# Designing a minibinder against a DUF427 domain-containing protein

This site on the DUF427 domain-containing protein mixes aromatic rings, charged side chains and exposed backbone across several loops and strands. A helical binder has to cover the nonpolar surface while compensating the polar groups that it takes out of water.

Target sequence: MTAGHRITVEKGTEHVRVVHGDQVLADTDRPLVLRETGLPVRYYIPAEDVRLDLLTPSDTHTYCPFKGTASYWSLPDAADLVWAYPDPKPEVAEIKDHLCFYEVEITD

Starting binder, 87 residues: DEEIEKLLKILEKIFKKVIKIARKELKDKMKKNPYLKKKFEKLEENAEEILEKAVEEGDYDLLNMLFKAYEKDDKEAILEFIFWLLH

All structures and binding effects described here are computed predictions, not laboratory measurements. Each mutant is made from the current lead, the best design so far, which at first is the starting binder.

## Helix 1 and the loop before helix 3

With K29R in place, predicted binding is about the same as for the current lead. The lysine in helix 1 forms a salt bridge with target D80, whereas arginine only grazes target T60 and T62. The bridge appears dispensable, but the swap brings no benefit and is not kept.

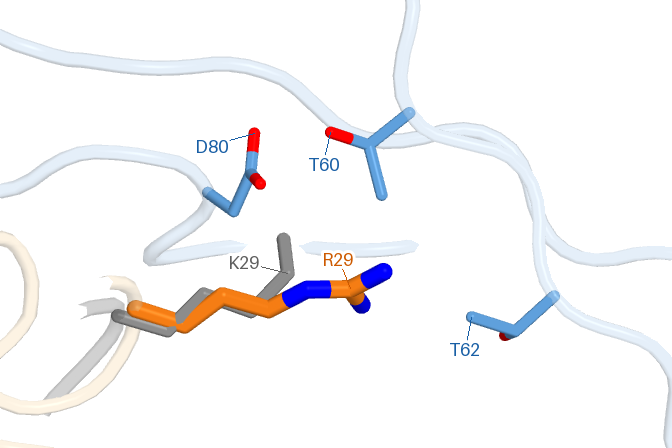
K29R near target T60, T62 and D80, with the old side chain in gray, the new one in orange and target residues in blue. Here and below, any dashes link polar atoms that lie close in one sampled model; the discussion ignores those that don't recur across predictions.

Between the current lead and the D59L mutant, neither is predicted to bind better. The loop aspartate hydrogen-bonds to the backbone and side chain of target H5 and rests against target T37. Leucine gives up those bonds and just brushes target T37 and G38. Contacts gained elsewhere may offset the loss, and D59 stays.

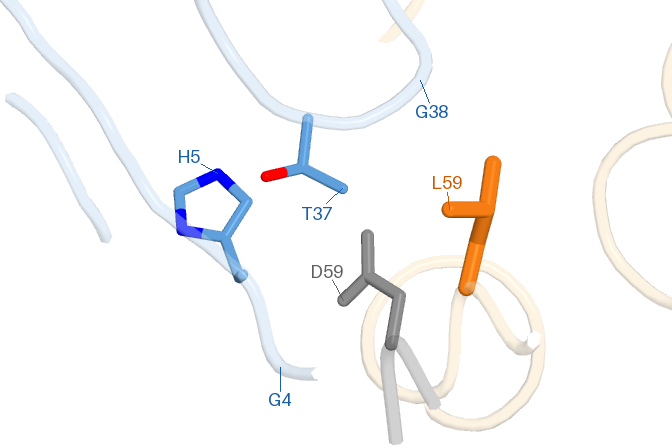
D59L with target G4, H5, T37 and G38.

## Helix 4 and the C-terminus

As a variant of the current lead, W84F is predicted to be a far stronger binder. Tryptophan in helix 4 lies against target H5, C64 and F66 and hydrogen-bonds to target E36. Phenylalanine keeps H5 and F66, loses the other two and reaches target L39. Binder I50 also meets L39, and binder E57 gains a backbone hydrogen bond with target R6. The smaller, wholly nonpolar ring may let the surfaces settle together more comfortably. This mutant becomes the current lead.

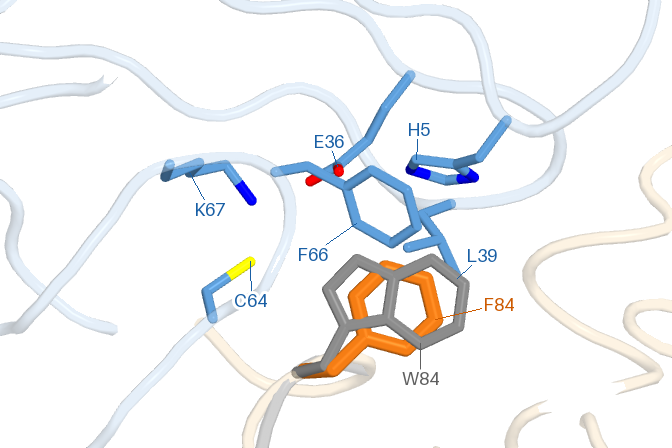
W84F among target H5, E36, L39, C64 and F66.

With H87L added, modelled binding stays about level. The binder's terminal histidine hydrogen-bonds to target Y72 and Y102 and nestles among them and target W83. Leucine still touches W83 and Y102, but loses the tyrosine hydrogen bonds and trades a backbone bond with W83 for one with target R42. Nonpolar contact and the new bond may compensate. H87 is retained.

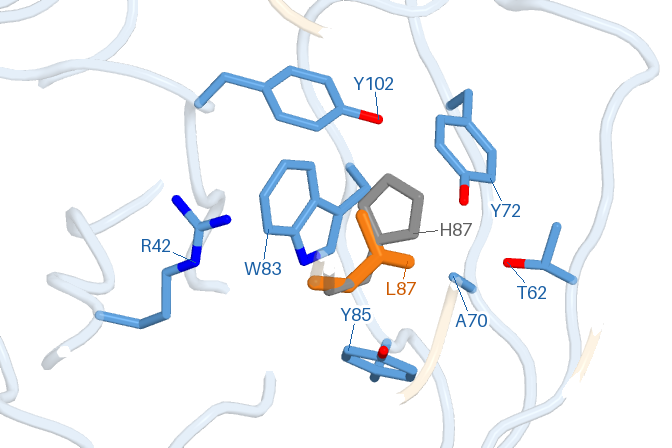
H87L with target R42, Y72, W83 and Y102.

Of the current lead and the E80M mutant, neither has the predicted edge. Glutamate in helix 4 hardly reaches target Y63 and P65, while methionine settles against Y63. The added contact seems to be worth little, and the swap is dropped.

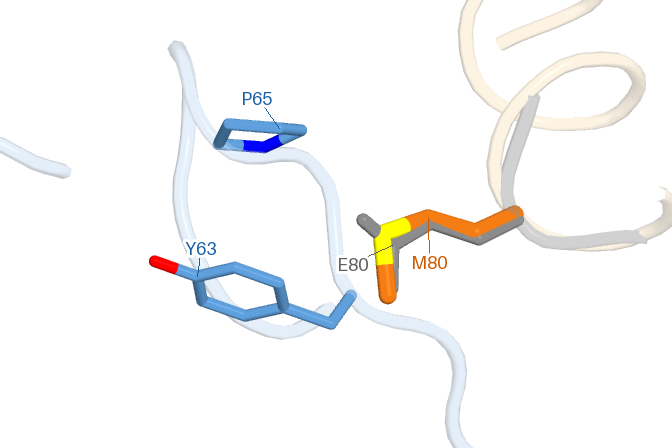
E80M beside target Y63 and P65.

## Helix 3

The M65R variant is expected to be a far weaker binder than the current lead. Methionine sits on target P65 and F66, and so does arginine, which probably means paying to bury a charge against nonpolar rings. Binder I50 and K53 also lose touch with target L39 and G38, and binder E57 loses its backbone bond with target R6. M65 stays.

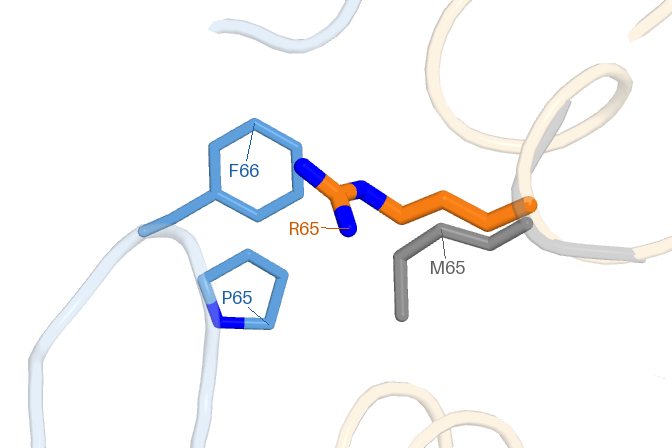
M65R against target P65 and F66.

With D61L in place, predicted binding is weaker than for the current lead. Aspartate fits against target G4, H5 and F66 and hydrogen-bonds to the H5 backbone. Leucine touches target T2 and F66 but cannot make that bond, and binder D59 loses its own bond to the same backbone. This exposed stretch of target backbone seems to need a polar partner, so D61 is kept.

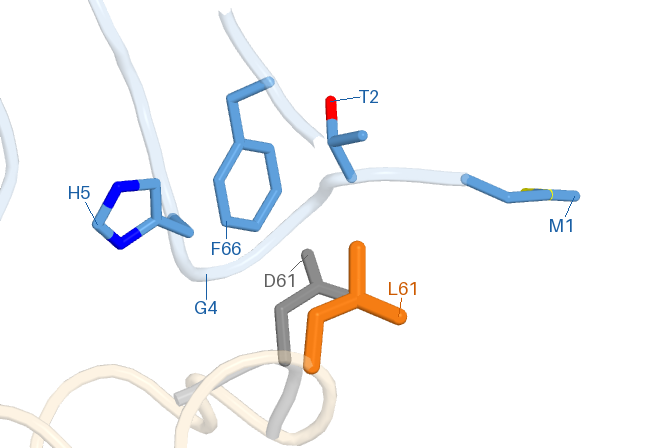
D61L with target T2, G4, H5 and F66.

## Helices 4 and 2

Between the current lead and the L86V mutant, the prediction favors neither. Both residues make a backbone hydrogen bond from helix 4 to target R42, which may be why the side chain matters little. Binder I50 and L85 come away from target L39, while binder E80 and H87 gain contacts with target P65 and R42. L86 remains.

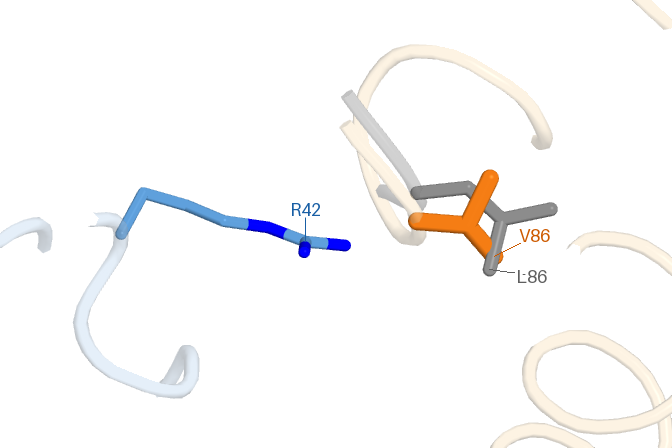
L86V beside target R42.

As a variant of the current lead, K38A is computed to be about equally effective. Alanine removes a salt bridge from helix 2 to target E103 and makes no lasting contact of its own. Neighboring binder K39 takes over the bridge, which may hide the cost. The swap is not carried forward.

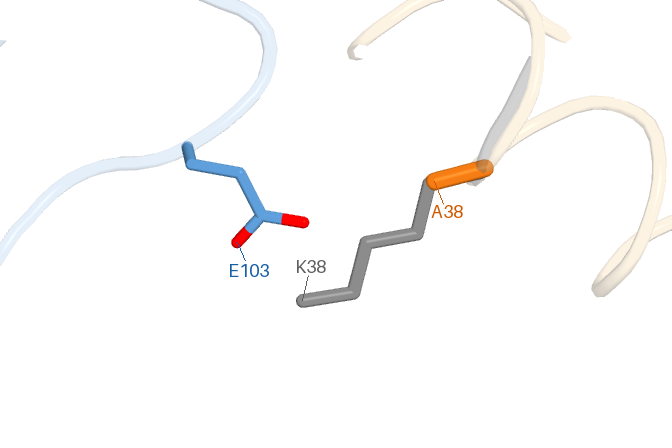
K38A beside target E103.

With F84H in place, modelled binding is far weaker than for the current lead. Phenylalanine in helix 4 spans target H5, L39 and F66, while histidine holds only F66, and binder I50 also leaves L39. Taken with the tryptophan result, this suggests that both size and polarity count: tryptophan may be too bulky, and histidine too small and polar. F84 stays.

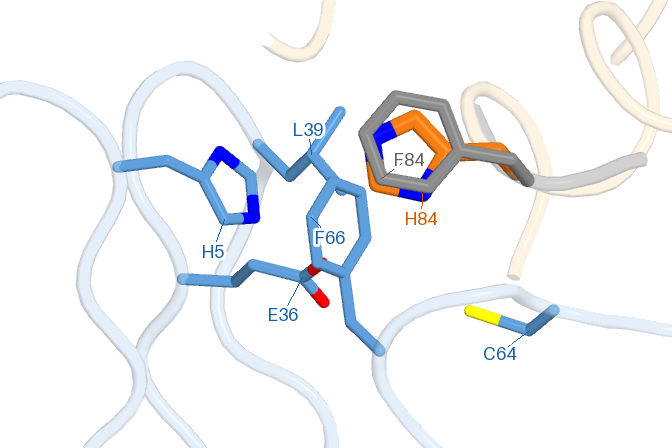
F84H among target H5, E36, L39, C64 and F66.

Of the current lead and the Y35R mutant, the better predicted binder is the lead. Tyrosine near the start of helix 2 hydrogen-bonds to target H20 and lies among target H20, A78, L81, Y102 and E103. Arginine keeps the hydrogen bond but otherwise rests only on Y102. The ring's broad fit therefore seems to supply something that the bond alone cannot, and Y35 is kept.

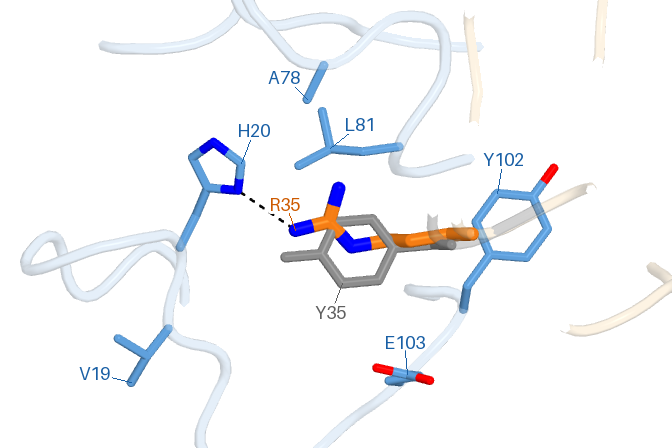
Y35R with target H20, A78, L81, Y102 and E103.

## The target's N-terminal segment and the patch around its Y63

The G58T mutant is predicted to bind about as well as the current lead. Glycine, in the loop before helix 3, shares a backbone-to-backbone hydrogen bond with target G4. Threonine only skims G4, so that bond appears to contribute little. G58 remains.

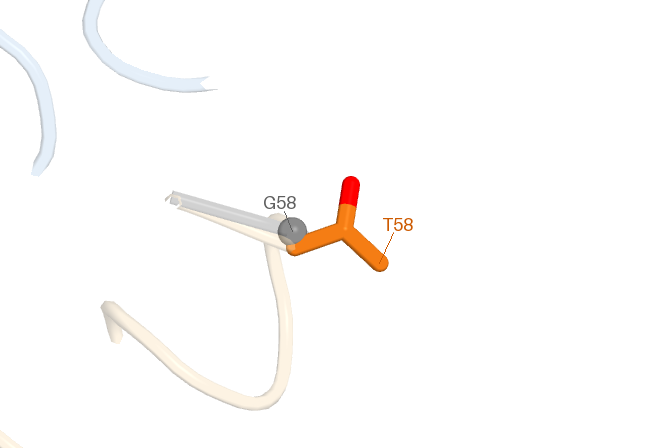
G58T in the binder, with no target residue near enough to be drawn.

With E80F in place, expected binding is about unchanged. Phenylalanine reaches from helix 4 to cover target Y63 and P65, which glutamate scarcely meets. However, binder M65 loses P65 and binder F84 loses target L39, so contact may simply be redistributed. Like methionine at this position, phenylalanine is not adopted.

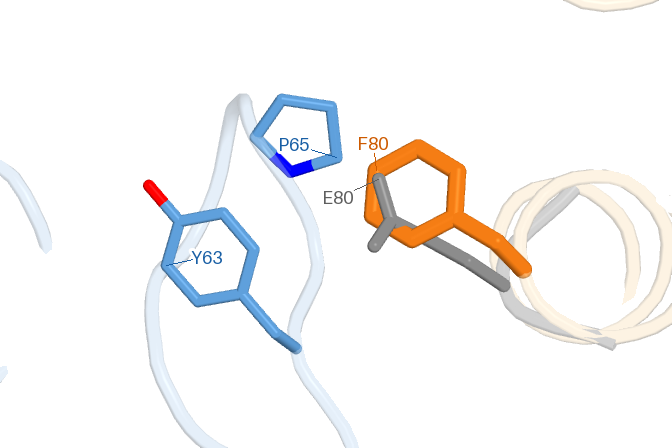
E80F beside target Y63 and P65.

Between the current lead and the Y60H mutant, neither is the better modelled binder. Tyrosine at the start of helix 3 leans on target A3 and G4, whereas histidine makes only glancing contact there. The backbone bond between binder E57 and target R6 also goes, which suggests that neither interaction is essential. Y60 stays.

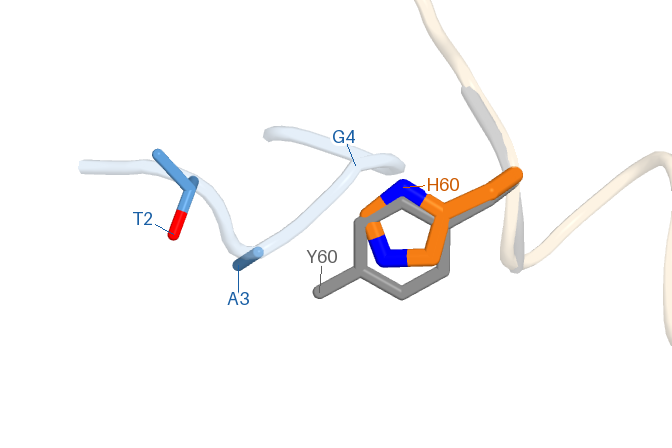
Y60H with target T2, A3 and G4.

## Helix 2 and the loop that follows

As a variant of the current lead, K39A is a stronger predicted binder. The lysine in helix 2 touches target Y102 but holds its positive charge close to target R42. Alanine keeps the Y102 contact without the charge. No new contact appears, and binder D59 and Y60 lose touch with target T37 and G4, so relief of repulsion is the likely explanation. This mutant, which also carries W84F, becomes the current lead.

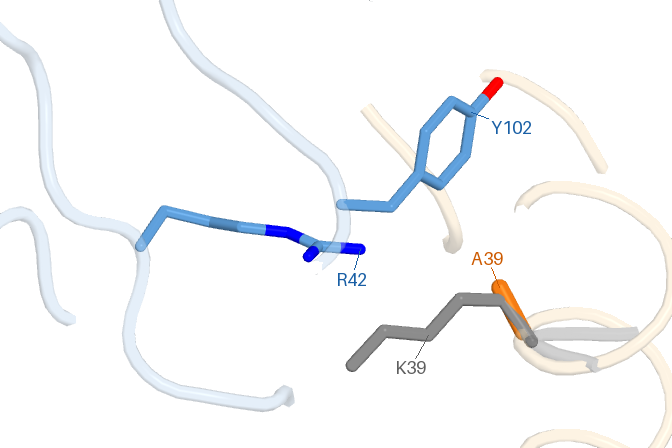
K39A with target R42 and Y102.

With G58E added, predicted binding is about the same as for the current lead. Like threonine, glutamate gives up the loop's backbone bond with target G4 and is left just brushing that residue. Its charge finds no steady partner on the target, and the swap is not kept.

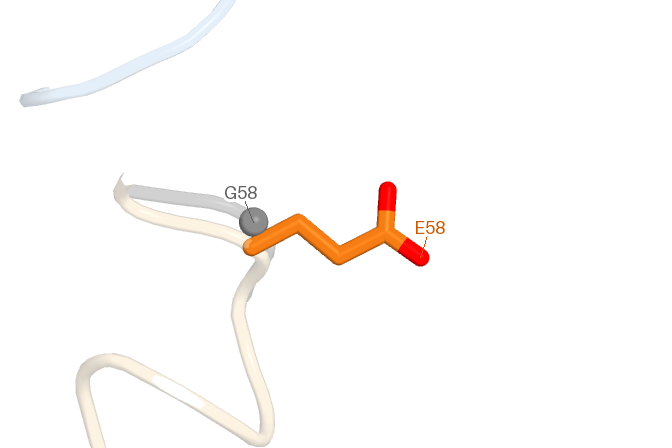
G58E in the binder, with no target residue in drawing range.

## The whole interface

The best design overall is W84F/K39A. It is predicted to bind far better than the starting binder, and its interface is modelled with confidence.

Final sequence: DEEIEKLLKILEKIFKKVIKIARKELKDKMKKNPYLKKAFEKLEENAEEILEKAVEEGDYDLLNMLFKAYEKDDKEAILEFIFFLLH

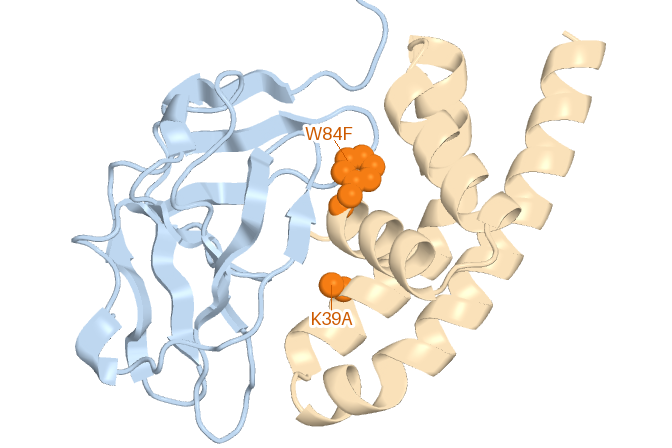
The final complex, with the target in pale blue, the binder in pale orange and the W84F/K39A side chains as orange spheres.

The predictions favor nonpolar side chains around target F66: phenylalanine over tryptophan or histidine at binder position 84, and methionine over arginine at 65. Beside these, they favor aspartate at binder position 61 to pair with the backbone of target H5. Around target Y102, they favor a tyrosine at binder position 35 and a small, uncharged residue at 39.

Binder positions 29, 38, 58, 59, 60, 80, 86 and 87 tolerate the single swaps tried, but none yields a predicted gain, even where it adds hydrophobic contact. What the predictions argue against is a positive charge on the target's P65 and F66 or near its R42, a small polar ring at binder position 84, arginine in place of binder Y35, and a nonpolar replacement for binder D61.